Target, the transcription activator effector binding subunit of Campylobacter geochelonis: MKQVQIKFDKFITGFVVKTNNHDEICYKNAQIPKLWKKFFDSKLVEISDIYYGVYYNYADRDFGDYDILVGVNLTNLDDKFDNVLIENGKYLCFEANGESAKITPMLWQEIWTFFQDCSFKRAYKTDFEKHSKNKVEVYISIL

Starting binder, a 65-residue minibinder: MTKEEKKKEILKERKEILKEMEENMQKFYDEFKDDPKYKKFLEFVEADFWTQFNAMIYRIQRALQ

Backbone model:
Amino acid sequence: MKQVQIKFDKFITGFVVKTNNHDEICYKNAQIPKLWKKFFDSKLVEISDIYYGVYYNYADRDFGDYDILVGVNLTNLDDKFDNVLIENGKYLCFEANGESAKITPMLWQEIWTFFQDCSFKRAYKTDFEKHSKNKVEVYISIL
Amino acid sequence: MTKEEKKKEILKERKEILKEMEENMQKFYDEFKDDPKYKKFLEFVEADFWTQFNAMIYRIQRALQ
């Protein structure tokens, strides 16, 4: 884990859904798997080997609705898709090498444990996963 | 209702949810496992599934403390 300052806004282009953690554990209501299917069926998957999952517009921290956008970083926005801005600010980066199936759940577990008893406060601005060929990074916005 | 009885009801409910989650993942896997074009998609579905599964386990552990 390391603290990082993001100084330039980054746009991620893809597909968005509004959901919450309660719905995501219920088979019929889970939206995130369907969102990834939509992304992998799209032309965007061919544009980049780096895929993002961006959590934002939190209604009530971890307890309420939020938006999640899955997509790629594009230099020129494409209005045919949804877009989100990764905000400038301070982040904690949790990262490891490996496949997304193994690393992503491990990093989120590390994140939950870390924030139970630490001096950092989550900002709940934009939090995001960055999936590279053999590496996952999870960036948590902080105050 | 007692504190111990409330904990027992929470554990039962959470166990049922975890079973449903595993069935959902198996359903996604069975639908797409034989199509190589969906190999990467299944990796990301699996990542999401284990993240949600671990979140539920984490909540159960905290409820028992």

All structures and binding outcomes described here were computed rather than measured.

## Design 1

Introducing p.Ile17Val + p.Tyr38His + p.Ala47Val into the starting binder, the initial template, caused a large predicted loss. The binder's loop residue Tyr38 had hydrogen-bonded to target Asp41, its Ala47 had rested against target Thr104, and its Ile17 had only grazed target Ile25. Histidine may have been too short for that bond, or valine too bulky at 47. The variant could not be placed reliably on the target, so its own contacts were unknown.

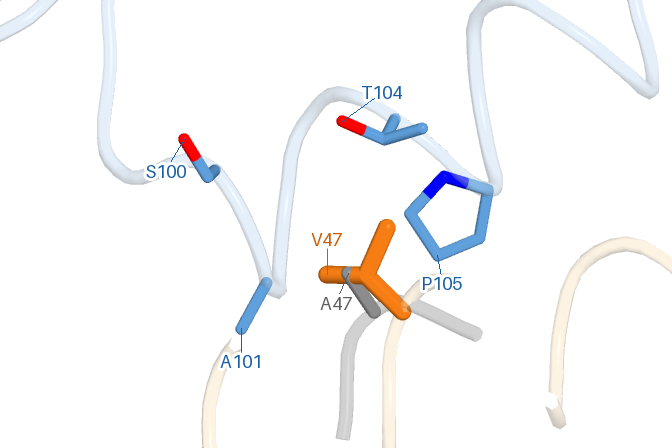
Binder p.Ala47Val near target Ala101, Thr104 and Pro105, with the old side chain gray, the new one orange and target residues blue. Only one of the repeated predictions is pictured each time, with dashes for its possible hydrogen bonds; the text goes by what most predictions agree on, which may be fewer bonds.

## Design 2

With p.Lys27Ile + p.Tyr38Phe + p.Phe44Trp + p.Arg62Gly, the modelled interface deteriorated sharply, leaving no dependable pose. Binder Phe44, in the second helix, had nestled among target Trp36, Phe40, Tyr51, Ser100 and His131, a largely aromatic pocket that tryptophan may have overfilled. Phenylalanine at 38 also lacked the hydroxyl for bonding to target Asp41. Binder Lys27 and Arg62 had made little or no contact.

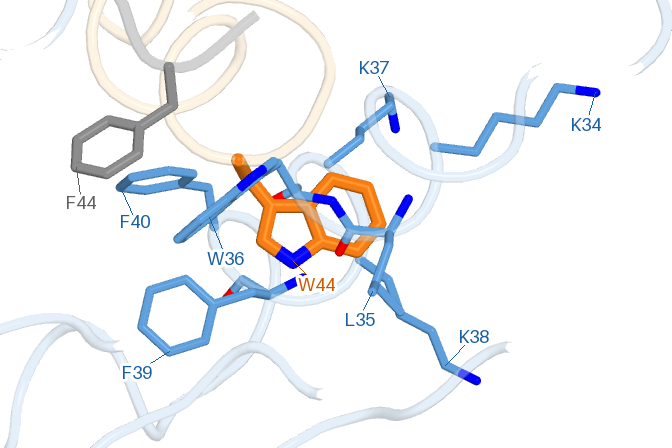
Binder p.Phe44Trp, overlaid on the template's pose, with target Trp36, Lys37 and Phe40.

## Design 3

The substitutions p.Lys27Leu + p.Glu43Met + p.Phe44Thr + p.Gln52Val were predicted to impair binding severely. No credible complex emerged. Binder Glu43 had lain near the like-charged target Glu99, but any benefit from removing its charge was not evident here. Small, polar threonine at 44 probably left the aromatic pocket underfilled, and valine replaced the binder glutamine that had leaned on target Glu24.

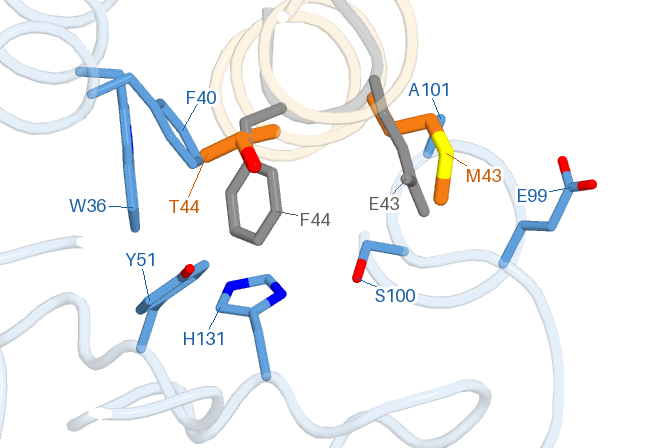
Binder p.Phe44Thr and p.Glu43Met with target Trp36, Phe40, Tyr51, Glu99 and His131.

## Design 4

Predicted binding was greatly reduced by p.Phe32Asp + p.Glu46Val + p.Asp48Val. In the template, binder Phe32 lay against target Lys37, binder Glu46 against target Ala101, and binder Asp48 against target Ile32, close to the acidic Glu24. The variant's position was uncertain. Losing the ring at 32 and adding two valines, which are modest helix formers, may have outweighed any relief of charge repulsion.

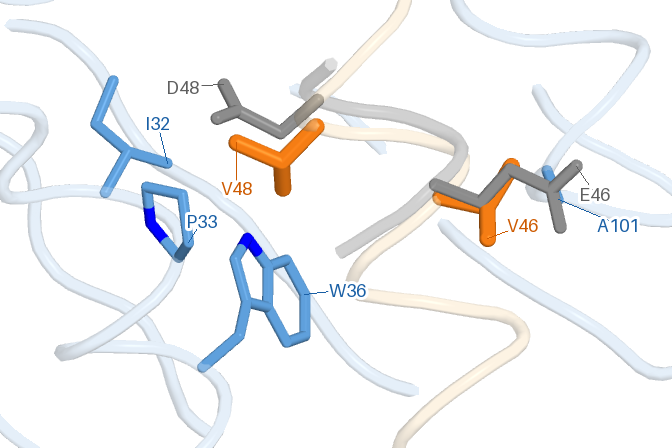
Binder p.Asp48Val and p.Glu46Val with target Ile32, Pro33, Trp36 and Ala101.

## Design 5

The combination p.Phe41Ser + p.Glu46Val + p.Ala47Gln was predicted to be strongly deleterious and gave no trustworthy pose. Binder Phe41 had covered target Trp36, Lys37 and Phe40, a broad nonpolar surface that serine could hardly span. Glutamine may also have been crowded where binder Ala47 had met target Thr104.

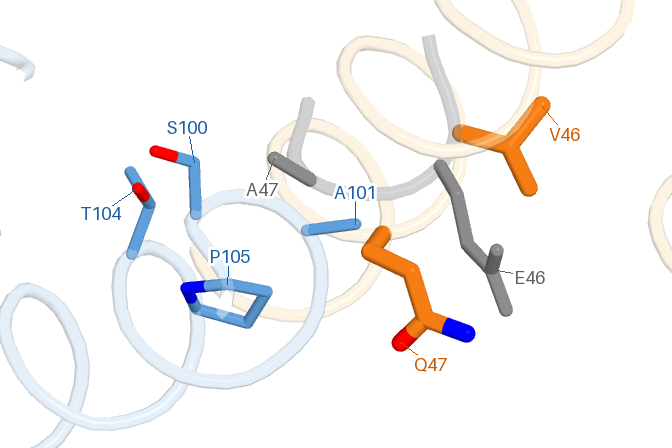
Binder p.Ala47Gln and p.Glu46Val with target Ser100, Ala101, Thr104 and Pro105.

## Design 6

A large predicted loss followed p.Asn24Met + p.Lys40Trp + p.Phe44Tyr + p.Thr51Met. Binder Asn24 had touched target Tyr27, binder Lys40 target Phe40, and binder Thr51 target Pro105, Trp108 and Trp112. All four replacements were larger, and tyrosine at 44 added a hydroxyl that the pocket might not accommodate. Crowding was plausible, but no reliable complex was available to confirm it.

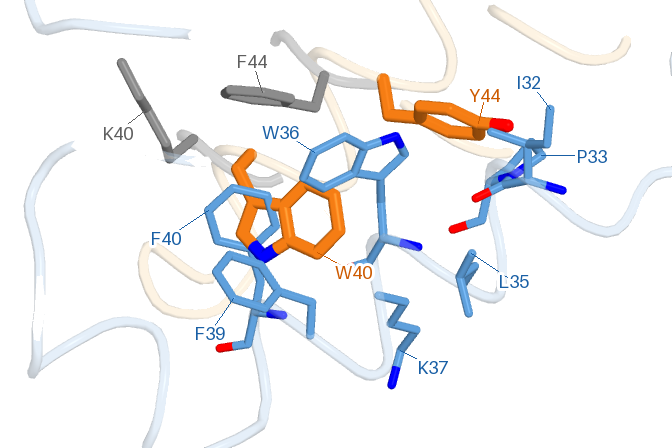
Binder p.Phe44Tyr and p.Lys40Trp, superimposed on the template's pose, with target Trp36, Lys37 and Phe40.

## Design 7

Under p.Lys37Tyr + p.Phe41Leu + p.Gln52Trp, predicted binding fell steeply and the binder's placement became unclear. Its Lys37 had only brushed target Asp41, though the charges were complementary. Leucine at 41 kept hydrophobicity but gave up the flat ring beside target Trp36 and Phe40, while tryptophan at 52 may have been too bulky beside target Glu24.

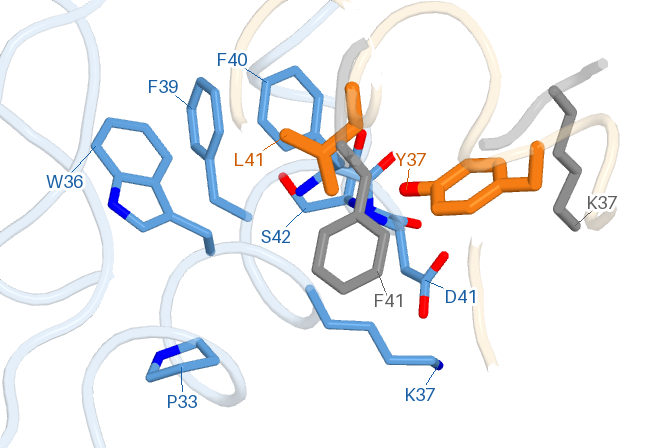
Binder p.Phe41Leu and p.Lys37Tyr, laid onto the template's pose, with target Trp36, Phe40 and Asp41.

## Design 8

Although fairly conservative, p.Phe41Leu + p.Glu46Asp + p.Ala55Thr was predicted to impair binding greatly. Again the ring at binder position 41 was gone and no convincing pose remained. Aspartate and threonine also favor helices less than the residues they replaced, and threonine added a branch where binder Ala55 had sat against target Trp112.

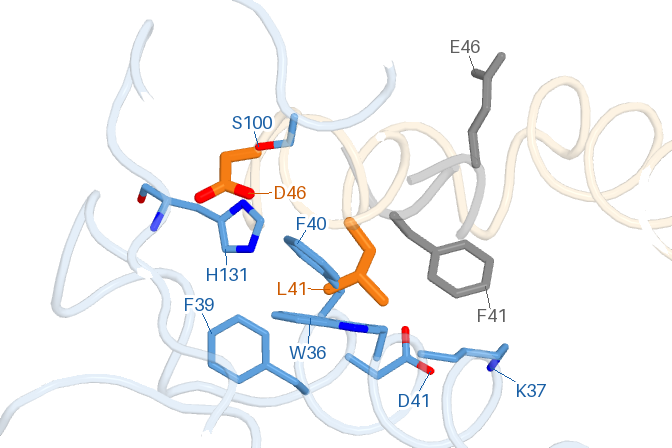
Binder p.Phe41Leu and p.Glu46Asp, overlaid on the template's pose, with target Trp36, Phe40 and Ser100.

## Design 9

The modelled interface deteriorated badly with p.Phe28Tyr + p.Phe41Leu + p.Val45Pro + p.Gln52Asp, and the pose was unresolved. Binder Phe28 and Val45 had both contacted target Pro33. Proline, which lacks a backbone NH, probably disrupted the binder's second helix, and aspartate at 52 could have repelled target Glu24. Leucine at 41 had again appeared in a predicted loss, though never alone.

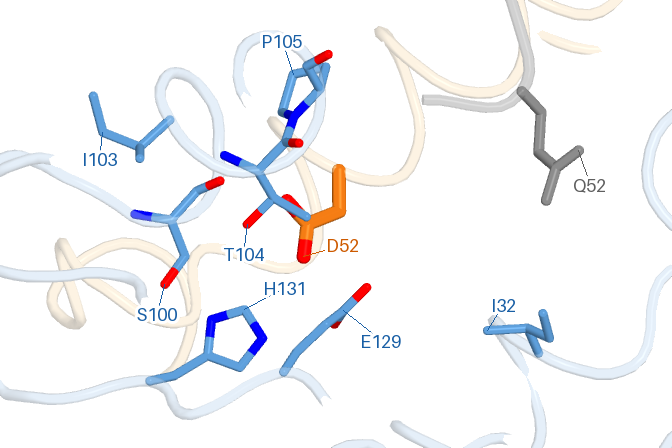
Binder p.Gln52Asp, superimposed on the template's pose, with target Ile32, Thr104, Glu129 and His131.

## Design 10

For p.Phe28Ile + p.Phe32Ile + p.Phe41Lys + p.Glu43Met, the outcome was a large predicted loss with no dependable placement. The binder gave up the phenylalanines that had met target Pro33, Trp36, Lys37 and Phe40. Its new Lys41 also put a positive charge where the ring had touched target Lys37. Either effect could have masked the removal of the acid at 43.

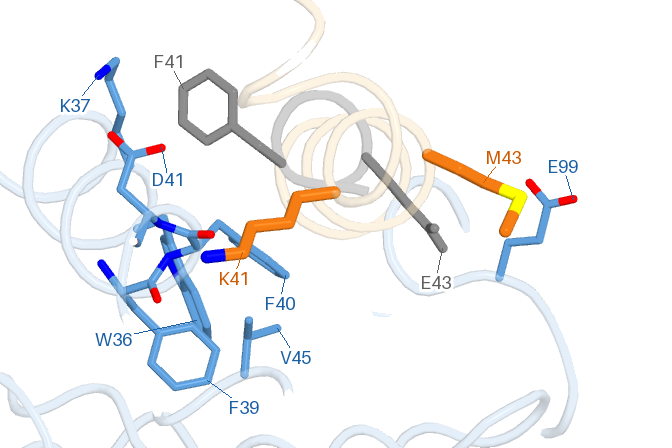
Binder p.Glu43Met and p.Phe41Lys, laid onto the template's pose, with target Trp36, Lys37, Phe40 and Glu99.

## Design 11

The set p.Asp48Gln + p.Thr51Trp + p.Ala55Ile was predicted to be highly deleterious. Glutamine removed a like charge near target Glu24, yet the complex could not be modelled with confidence. Binder Thr51 and Ala55 had both fitted against target Trp112, so larger side chains may have held the helix away from the surface.

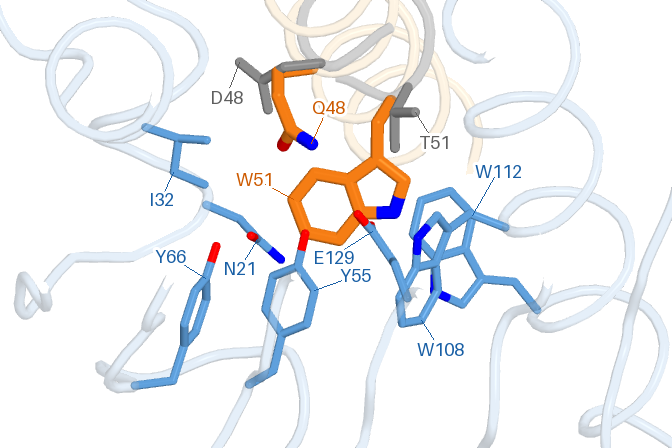
Binder p.Thr51Trp and p.Asp48Gln with target Ile32, Tyr66, Trp108 and Trp112.

## Design 12

Predicted binding was much reduced with p.Ile17Trp + p.Phe41Asp + p.Asp48Tyr, which yielded no reliable pose. Aspartate at binder position 41 likely matched the rings of target Trp36 and Phe40 poorly. The other substitutions added bulk near target Ile25 and Ile32, with effects that could not be separated. The starting binder was still the template.

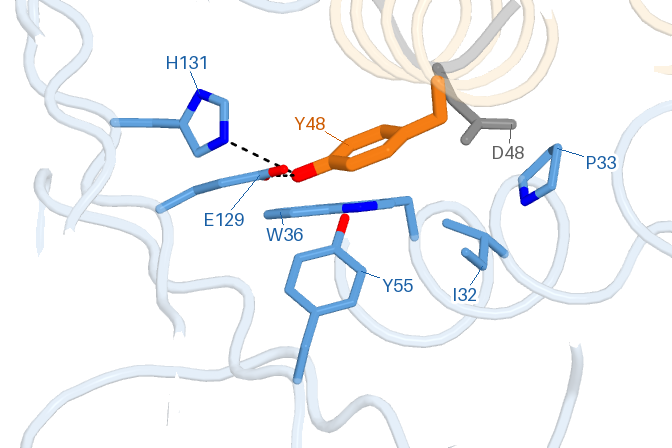
Binder p.Asp48Tyr with target Ile32, Pro33, Trp36 and His131.

## Design 13

With p.Phe32Tyr + p.Glu43Thr + p.Phe49Leu, the modelled interface improved greatly. Binder Thr43 packed against target Glu99 and Ala101 without the old charge repulsion, although the hydrogen bond to the target's Ser100 backbone disappeared. Binder Tyr32 kept a ring against target Lys37, and binder Leu49 grazed target Glu24 and Pro33, where phenylalanine had made no consistent contact.

Elsewhere, binder Asn24 gained a hydrogen bond to the backbone of target Ile25, and binder Gln52 met target Asn21 and bonded to Tyr66. Binder Tyr58 lost its bond to target Gln116. Charge relief may have helped, but methionine at 43 had also removed the acid, so threonine's compact, polar shape or the accompanying substitutions presumably mattered too. This design became the template.

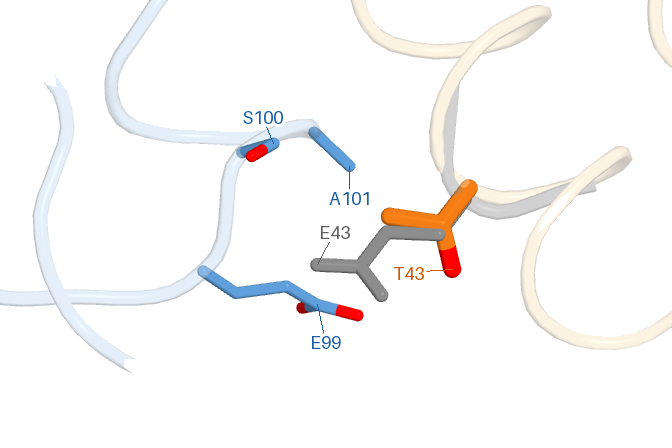
Binder p.Glu43Thr with target Glu99, Ser100 and Ala101.

## Design 14

Adding p.Phe28Tyr + p.Tyr38Met + p.Tyr58Trp brought a large predicted loss. Binder Tyr28 retained the contacts with target Tyr27 and Pro33, as binder Trp58 did with target Trp112 and Gln116. Binder Met38, however, lost the packing on target Lys37 and the hydrogen bond to Asp41, only skimming target Phe40 and Asp41. Binder Gln52 also disengaged from target Asn21 and Tyr66. The lost hydrogen bonds offered the likeliest explanation.

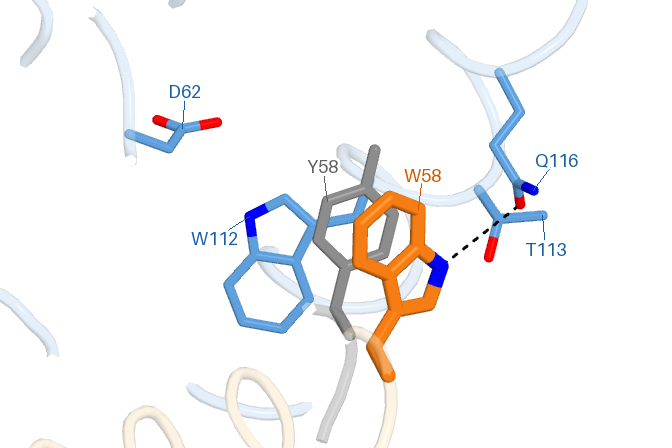
Binder p.Tyr58Trp with target Asp62, Trp112, Thr113 and Gln116.

## Design 15

The substitutions p.Glu20Ile + p.Phe44Arg + p.Arg62Gln were predicted to impair binding heavily, leaving the pose undetermined. Binder Glu20 and Arg62 had been marginal, near target Ile25 and Gln116 respectively. Arginine at 44 was the more probable cause, since it would have buried a long, charged side chain among target Trp36, Phe40 and Tyr51.

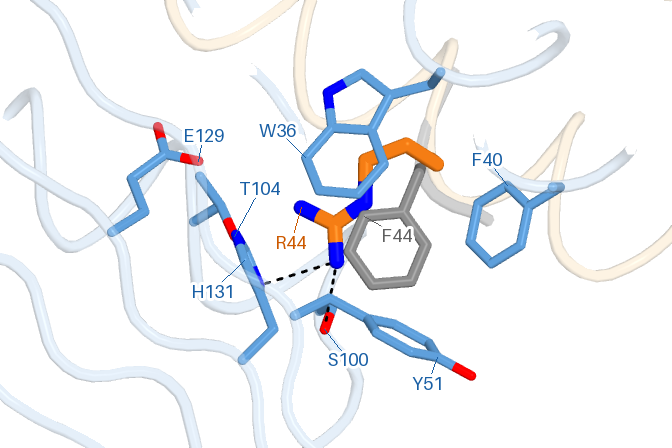
Binder p.Phe44Arg with target Trp36, Phe40, Tyr51 and His131.

## Design 16

Predicted binding dropped sharply with p.Glu20Asp + p.Phe28Asn + p.Lys40Val + p.Leu49Asn, and no credible complex formed. Asparagine removed the binder ring that had lain on target Tyr27 and Pro33, and valine shortened the side chain that had reached target Phe40. Polar residues at 28 and 49 might also have loosened the packing between the binder's helices.

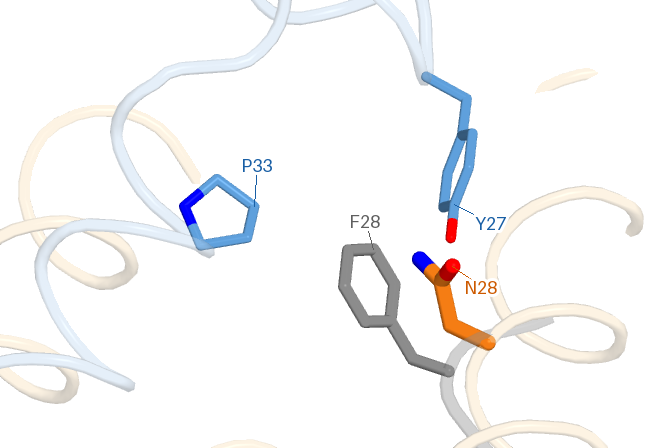
Binder p.Phe28Asn, overlaid on the template's pose, with target Tyr27 and Pro33.

## Design 17

The combination p.Glu20Gln + p.Lys40Arg + p.Phe44Leu + p.Met56Ala produced a clear predicted gain. Binder Arg40 kept the contact with target Phe40, reached target Tyr51 and Lys133, and hydrogen-bonded to the backbones of target Asp49 and His131. Its long chain and guanidinium group suited those carbonyls in a way that tryptophan and valine could not.

Binder Leu44 preserved the contacts with target Trp36, Phe40, Tyr51 and His131, suggesting that the pocket needed a well-fitting hydrophobe but not necessarily a ring. Binder Gln20 settled on target Ile25, and binder Thr43 added a contact with target Ser100. Binder Ala56 lost methionine's contact with target Asn21 and only grazed Ile25. Arg40 showed the clearest change, but no variant isolated its contribution. All four substitutions were kept.

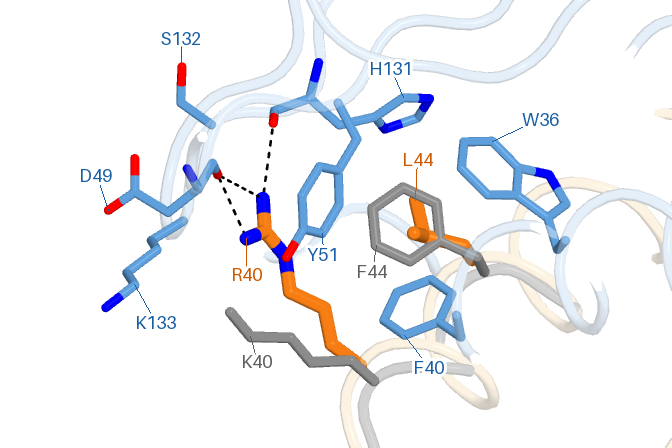
Binder p.Phe44Leu and p.Lys40Arg with target Trp36, Phe40, Asp49, Tyr51, His131 and Lys133.

## What the predictions favored

Design 17, which also carried the substitutions of design 13, was the best overall, with a confidently modelled interface and a large predicted gain over the start.

Its sequence: MTKEEKKKEILKERKEILKQMEENMQKFYDEYKDDPKYKRFLTLVEADLWTQFNAAIYRIQRALQ

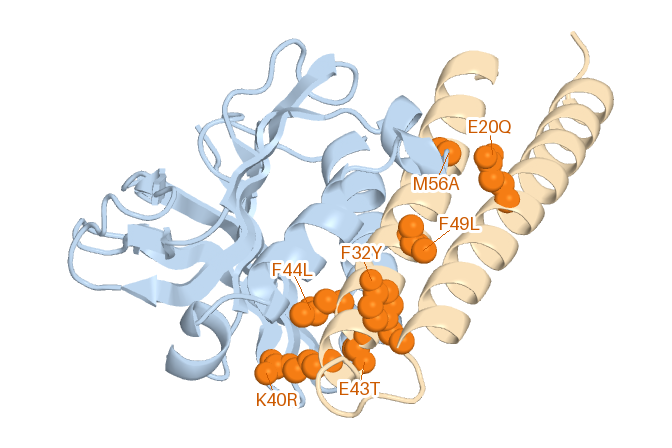
The whole final complex, with the target pale blue, the binder pale orange and side chains that differ from the start as orange spheres.

The predictions favored a hydrophobic center on the binder's second helix, facing target Trp36 and Phe40: phenylalanine at 41, and leucine or phenylalanine at 44. Binder rings at 28 and 32 covered target Tyr27, Pro33 and Lys37. Small binder residues at 47, 51 and 55 lay against target Thr104, Pro105, Trp108 and Trp112.

Around this center, the favored binder residues were polar. Arg40 bonded to the target backbone, Tyr38 to target Asp41, and Gln52 to target Asn21 and Tyr66. In the final model, binder Thr43 also hydrogen-bonded to target Glu99, and binder Lys37 formed a salt bridge with target Asp41. Binder Asp48 remained near target Glu24, but no design that replaced it was predicted to be beneficial.

The predictions argued against replacing binder Phe41 or Tyr38, placing polar, charged or oversized residues at 44, enlarging 47, 51 or 55, and putting proline in the second helix. Because every design combined several substitutions, these preferences remained inferences from groups of changes.